# Nanobody mutations at the surface of a bacterial DUF1330 protein

An arginine on a β-strand, flanked by a helix and loops, marked the site studied on a bacterial DUF1330 domain-containing protein. All structures and binding effects described here came from computation rather than experiment.

Target sequence: MAAYVMGRVTITDGSWVEDYIPKVQAQVESYGGRYLARNTEIEKLEGSDELPNVAVILEFPSLERAREWYHSAEYQPLLKARQAGSIGNLILLEGL

Starting nanobody: EVQLVESGGGLVQAGGSLRLSCVASGINVRLHLIAWYRQPPGNERDWVATIVKEKIFYADSVKGRFTVSRDNAKNTLYLQMNSLEPEDTATYYCWDFNYDIWGQGTLVTVSS

The predicted pose of the binder on its target:
């Protein structure tokens, strides 16, 4: 069963972004995943919360593989850079 | 086809000003995250500024001297550079986050 990481990210410092994107894509692929979406063109369909300036959806072959990537030693430096330069809300869920 | 083209670079004396342009094709500059980077001769590429929607962020080294603006009708971003110093000498690039594409760059040389 596939699993999905969904992120709402508001970039507050642009210095990390160019380096982050290709490295995370390569890591996600090495864990059997892929980007389904990465976009700044975000339409609010409903709700009062402020929109992020970036939205992402990652697909992984399982919850286990998604957790392994997210907690991997190789992701941690990139995760720290993102957290230092953005306000993020990331969730993980299993698909049907 | 998505393309970014920088222009406006040149030779300027320390303390001077230049305005760089980044003309975009195949994207809407109003809706994309676009950034300015620079690569000094013989050095790594450094982040300069980012614009996304109404928010603009600057590297500490350029705050107060550089200003990003956007002309949606011309689908163009600008980098106004004031109080230029020799350390600002670099090739300046614009970068589109959504497509992960770079322009060809425009050279800025600041003489003392």
């Amino acid at each position: 069963m596939a699993a999905y990481v969904m992120g709402r990210v508001t970039i507050t410092d642009g210095s990390w972004v160019e380096d982050y994107i290709p490295k995370v894509q390569a890591q996600v692929e090495s864990y059997g995943g892929r980007y389904l979406a990465r976009n700044t063109e975000i339409e609010k369909l409903e709700g009062s919360d402020e929109l992020p300036n970036v939205a992402v959806i990652l697909e992984f072959p399982s919850l286990e593989r998604a957790r392994e990537w997210y907690h991997s030693a190789e992701y941690q430096p990139l995760l720290k850079a993102r957290q230092a330069g953005s306000i993020g809300n990331l969730i993980l869920l299993e698909g049907l | 086809e998505v393309q970014l083209v920088e222009s406006g670079g040149g030779l300027v004396q320390a303390g001077g000003s230049l305005r760089l342009s980044c003309v975009a094709s195949g994207i809407n500059v109003r809706l994309h995250l676009i950034a300015w980077y620079r690569q000094p001769p013989g050095n790594e590429r450094d982040w300069v500024a980012t614009i996304v929607k109404e928010k603009i962020f600057y590297a500490d080294s350029v705050k107060g001297r550089f200003t990003v603006s956007r002309d949606n009708a011309k689908n163009t971003l600008y980098l106004q550079m004031n109080s230029l110093e020799p350390e600002d000498t670099a090739t300046y690039y614009c970068w589109d986050f959504n497509y992960d594409i770079w322009g060809q760059g425009t050279l800025v040389t600041v003489s003392s």

Numbering is sequential along each chain, without an antibody scheme. Each mutant was made from the best binder so far, called the template.

## 1. F57Y+F97L+N98H+D100L

In the starting binder, CDR2 Phe57 lay against target Ile11 and Thr12. In CDR3, Phe97 covered target Val17, Ile21, Arg38, Thr40 and Val54, Asn98 hydrogen-bonded to target Asn39 and Thr40, and Asp100 grazed target Arg38. Mutating all four kept the predicted grip about as it was, and the template was retained.

Leu97 covered less surface, but Leu100 met target Ile21 and Arg38, while Tyr57 and His98 bonded to the target backbone. Gains and losses may have cancelled.

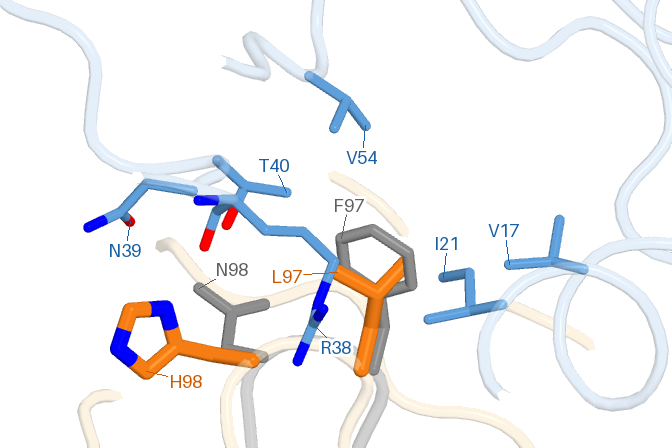
F97L+N98H near target Ile21, Arg38 and Thr40, with old side chains gray, new ones orange and target residues blue. Dashes in these pictures mark polar contacts in a single prediction; only those that persist from model to model count as bonds in the text.

## 2. D100N

Binder Asp100 only brushed target Arg38. With D100N in place, the target was predicted to be engaged about as well as by the template, which was kept. Asn100 was equally peripheral, suggesting that the aspartate's charge had contributed little.

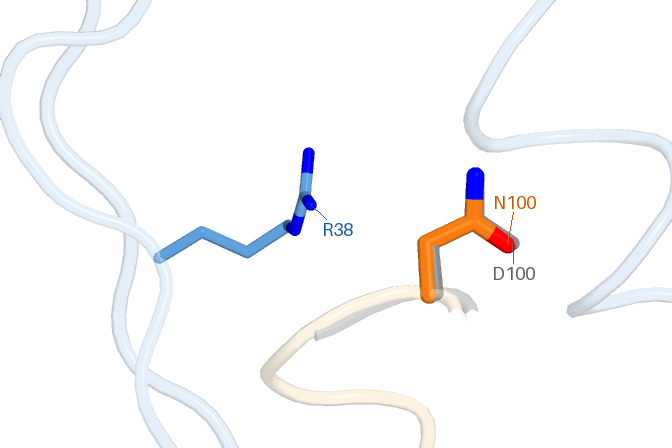
D100N beside target Arg38.

## 3. L33Q

CDR1 Leu33 rested on target Ile11. The binder with L33Q was predicted to underperform the template by a wide margin. No reliable bound arrangement emerged, possibly because a polar amide suited this hydrophobic spot poorly.

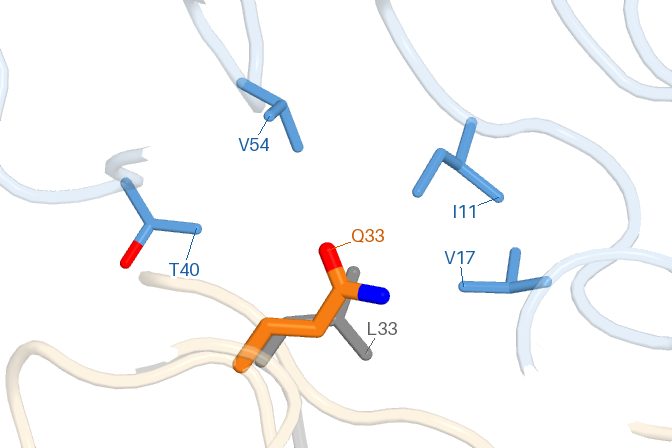
L33Q with target Ile11, Val17, Thr40 and Val54.

## 4. L31R+H32N+F57L+W95R

Binder Leu31 and His32 contacted target Glu41, Phe57 met target Ile11 and Thr12, and CDR3 Trp95 lay on the target helix at Val17 and Glu18. Replacing them greatly loosened the predicted grip. The new contacts could not be established. Exchanging a broad aromatic ring for a charge at position 95 was one plausible cause.

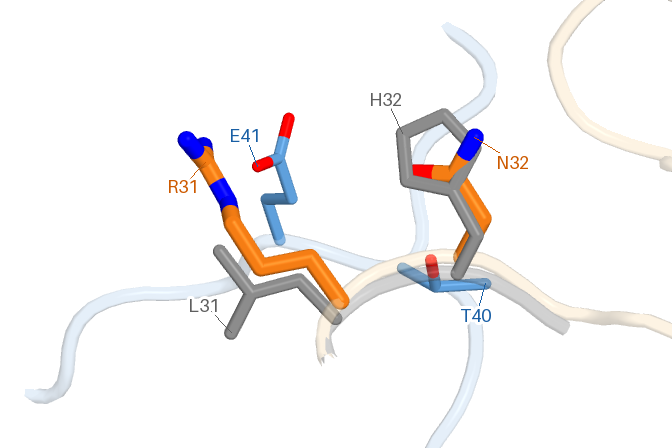
L31R+H32N, laid onto the template's pose, near target Thr40 and Glu41.

## 5. H32Q+L33F+T50Q+N98F

Binder His32 touched target Glu41, Leu33 touched target Ile11, Thr50 grazed target Gly14, and Asn98 bonded to target Asn39 and Thr40. With these mutations in place, predicted engagement was far worse, and the binder's placement was uncertain. Phenylalanine cannot supply an amide's hydrogen bonds, and added bulk may also have interfered.

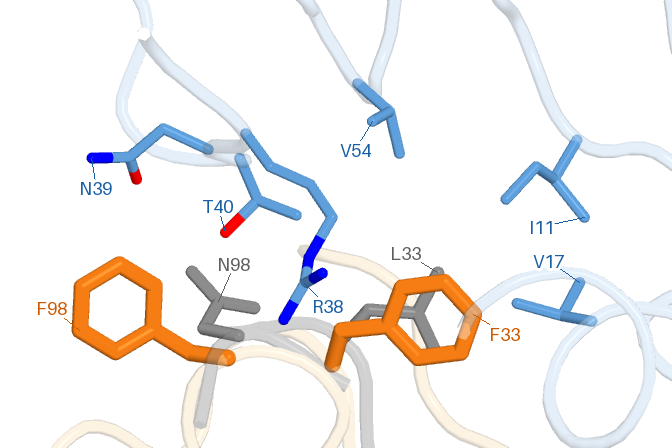
L33F+N98F with target Ile11, Asn39 and Thr40.

## 6. L31V+H32Y+F97Y+D100E

Binder Leu31 and His32 bordered target Glu41, Phe97 spanned the target's helix and strands, and Asp100 skirted target Arg38. The mutant roughly matched the template in predicted binding and was not adopted.

Tyr97 preserved the aromatic packing, and Val31 kept a backbone hydrogen bond to target Thr40. The longer Glu100 formed a salt bridge with target Arg38, but Tyr32 lost touch with target Glu41, perhaps offsetting it.

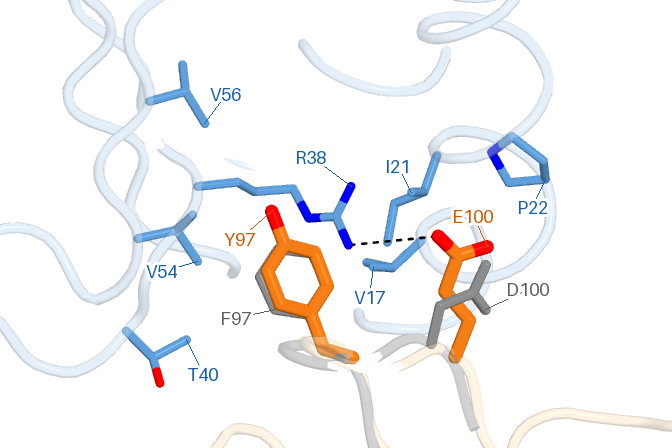
F97Y+D100E with target Val17, Ile21, Arg38 and Val54.

## 7. K53Q

The binder was altered at CDR2 Lys53, which scarcely reached target Thr40, Leu51 and Pro52. Its predicted grip was thereby greatly tightened, and this mutant became the template.

Gln53 hydrogen-bonded to the backbone of target Thr40 and settled against target Asn53. A shorter, neutral amide probably fitted this polar edge better than a charge with no partner. Binder Leu33 meanwhile drew back from target Ile11.

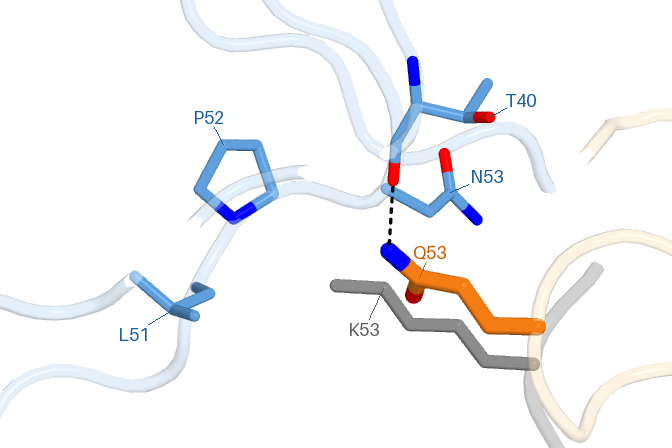
K53Q among target Thr40, Leu51, Pro52 and Asn53.

## 8. V52T+Q53F+W95N+N98H

Binder Val52 and Gln53 both met target Thr40 and Asn53, Trp95 covered the target helix, and Asn98 bonded to target Asn39 and Thr40. With all four replaced, the target was predicted to be engaged far worse than by the template. No dependable complex resulted. Losing the glutamine amide or the tryptophan ring could have contributed.

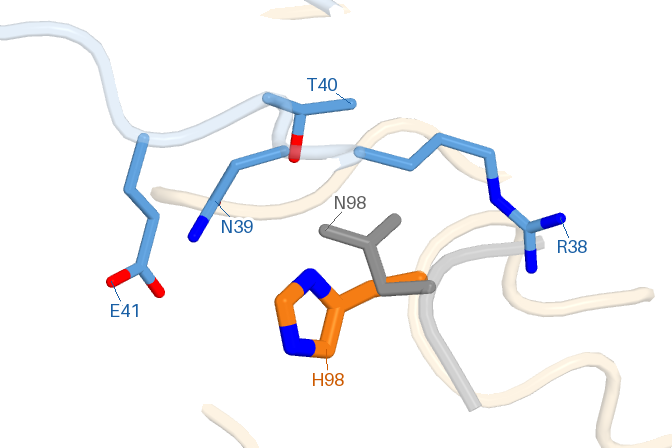
N98H near target Arg38, Asn39, Thr40 and Glu41.

## 9. V29L+R30A+L31F+Q53K

CDR1 Val29 and Arg30 made no lasting contact, whereas Leu31 and Gln53 both bonded to target Thr40. The mutant was predicted to underperform the template.

Phe31 kept the leucine's contacts. Lys53 bonded to the backbone of target Pro52 but gave up target Thr40 and Asn53. Given mutant 7, this reversion was the likeliest cause.

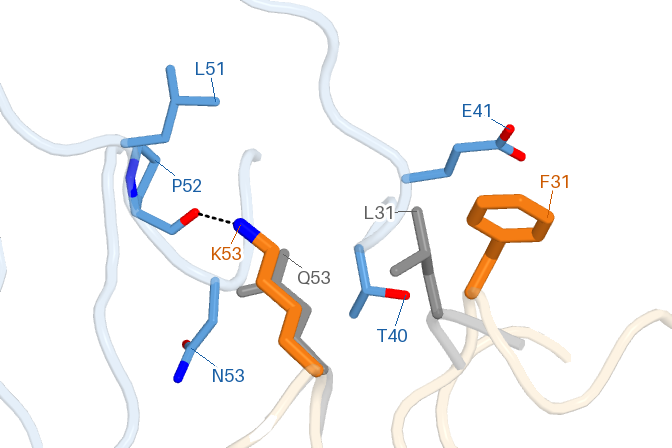
L31F+Q53K with target Thr40, Glu41, Pro52 and Asn53.

## 10. Y99A

The binder was altered at CDR3 Tyr99, which had no persistent target contact. Its predicted grip was thereby loosened. Ala99 had none either, so the contacts did not explain the result. The ring may have supported the loop's shape.

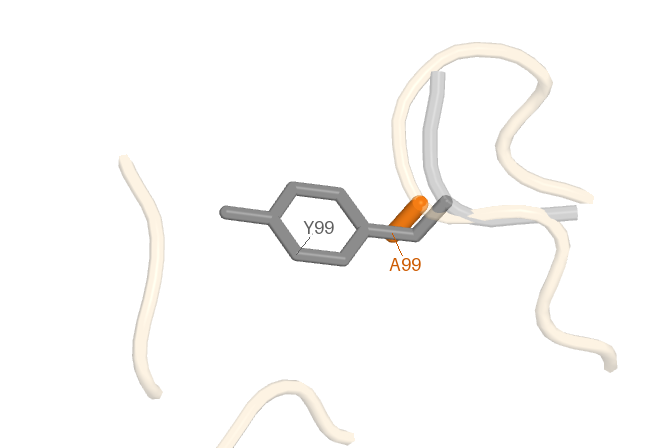
Y99A, with no target residue close enough to be drawn.

## 11. L31Y+Q53L+F57H+N98Y

Binder Leu31, Gln53 and Asn98 all hydrogen-bonded to target Thr40, while Phe57 leaned on target Ile11 and Thr12. With these mutations in place, predicted engagement fell far below the template's. The binder could not be placed reliably. Removing both amides around target Thr40 was a possible reason.

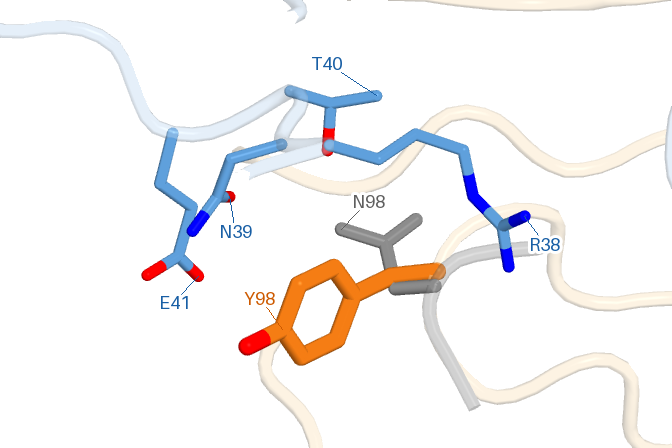
N98Y beside target Arg38, Asn39, Thr40 and Glu41.

## 12. L31F+H32S+L33F+Q53E

Binder Leu31 and His32 touched target Glu41, Leu33 grazed target Ile11 and Thr40, and Gln53 bonded to the target backbone. The mutant was predicted to underperform the template severely, and its contacts remained unresolved. Glutamate lacks glutamine's side-chain hydrogen-bond donor, and Phe33 may have crowded the interface, but neither effect was isolated.

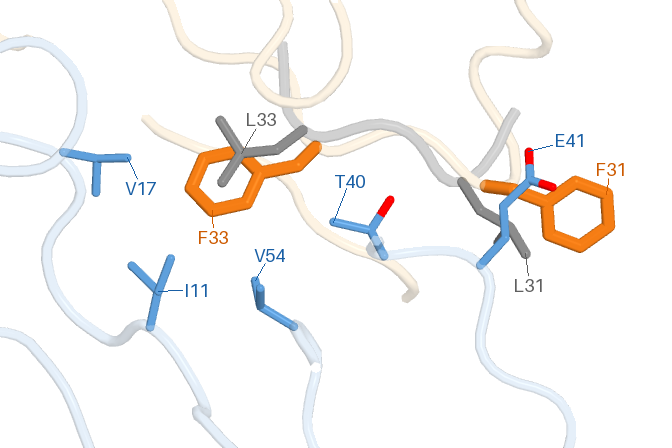
L31F+L33F with target Ile11, Thr40 and Glu41.

## 13. L33I+T50V+F57Q+D100S

Binder Leu33, Thr50 and Asp100 made only glancing contacts, whereas Phe57 covered target Ile11 and Thr12. Mutating them greatly loosened the predicted grip.

Gln57 nevertheless bonded to the backbone of target Thr12 and Gly14, and Ile33 met target Thr40. Val50 reached target Gly14, which framework Trp47 relinquished. These contacts did not readily explain so large a drop, although lost hydrophobic packing at position 57 may have contributed.

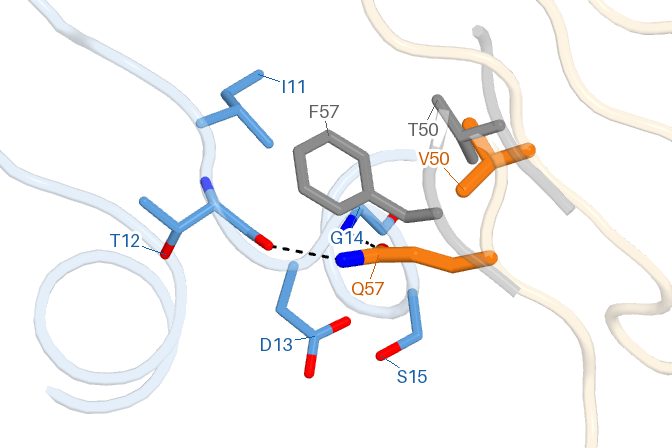
T50V+F57Q along the target segment from Ile11 to Ser15.

## 14. L31H+I34M+F57L+D100E

Binder Leu31 contacted target Thr40 and Glu41, Ile34 had no stable contact, Phe57 met target Ile11 and Thr12, and Asp100 brushed target Arg38. With these mutations in place, the target was predicted to be engaged better, and all four were carried forward.

Leu57 extended its packing to target Asp13, and Glu100 formed a salt bridge with target Arg38. Binder Gln53 and Lys55 gained bonds to the backbones of target Pro52 and Ile11, respectively, although Asn98 lost its bond to target Asn39. No single mutation could be credited, and both F57L and D100E had appeared in mutants that did not improve.

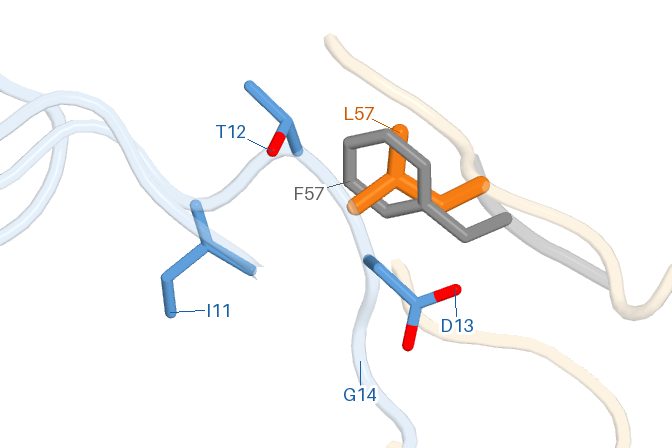
F57L beside target Ile11, Thr12, Asp13 and Gly14.

## 15. V29I+R30E+K55S+I56L

Of these binder positions, only CDR2 Lys55 held a steady contact, a hydrogen bond to the backbone of target Ile11. The mutant was predicted to outbind the template and replaced it.

Ser55 lost that bond and merely grazed target Asn53, while the other three still made no lasting contact. The contacts left the gain unexplained. Reduced positive charge might have suited a site bearing several acidic residues.

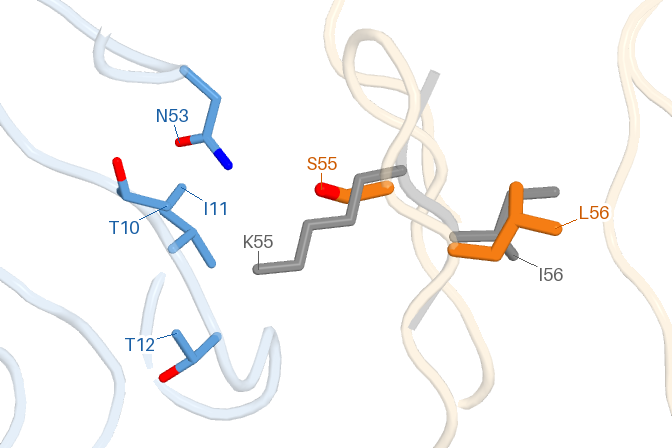
K55S+I56L near target Thr10, Ile11, Thr12 and Asn53.

## 16. H31Y+Q53G+L57F+E100D

Binder His31 contacted target Thr40 and Glu41, Gln53 bonded to target Thr40 and Pro52, Leu57 lined target Ile11 to Asp13, and Glu100 paired with target Arg38. Altering all four greatly loosened the predicted grip.

Tyr31 preserved its position's contacts, but Gly53 kept none, Phe57 no longer reached target Asp13, and Asp100 formed no salt bridge. These losses probably acted together.

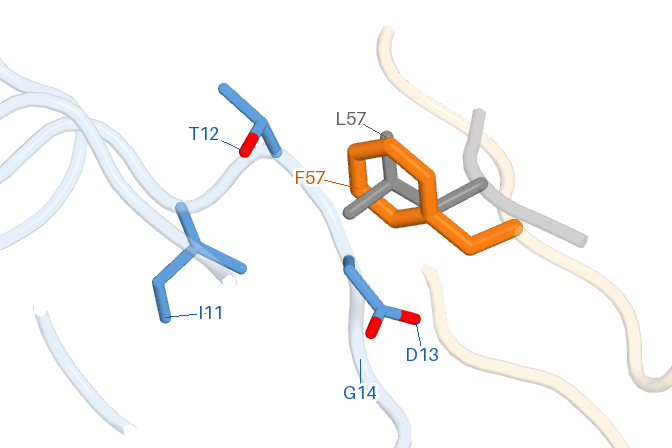
L57F with target Ile11, Thr12, Asp13 and Gly14.

## Final design and preferences of the site

Mutant 15 was the best overall and was predicted to bind far better than the starting nanobody. It carried V29I+R30E+L31H+I34M+K53Q+K55S+I56L+F57L+D100E.

Final sequence: EVQLVESGGGLVQAGGSLRLSCVASGINIEHHLMAWYRQPPGNERDWVATIVQESLLYADSVKGRFTVSRDNAKNTLYLQMNSLEPEDTATYYCWDFNYEIWGQGTLVTVSS

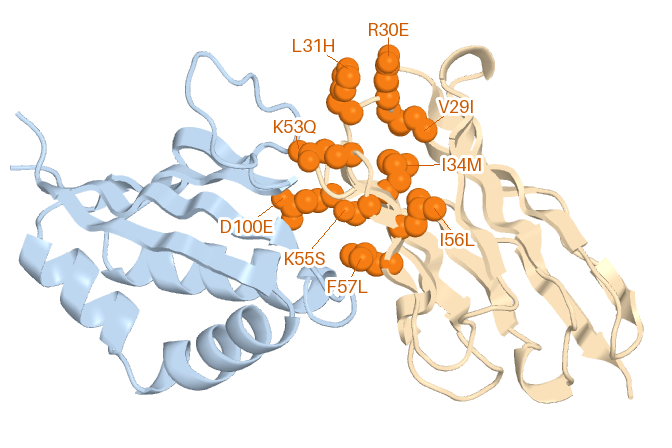
The final complex, with the target pale blue, the binder pale orange and side chains that differ from the start as orange spheres.

The predictions most clearly favored glutamine at binder position 53, bonding to the target backbone. The preferred interface also kept aromatic Trp95 and Phe97 on target Val17 and Ile21, Asn98 on target Thr40, and framework Tyr37, Trp47 and Trp102 along the target's helix and adjoining loop. Hydrophobic Leu57 and a glutamate at position 100, long enough to reach target Arg38, were favored only in combination with other mutations. Position 31 bonded through its backbone and accommodated varied side chains.

The predictions disfavored glutamine at binder position 33, lysine at 53 and alanine at 99. On the weaker evidence of combined mutations, they also argued against replacing Trp95 or placing phenylalanine or tyrosine at position 98.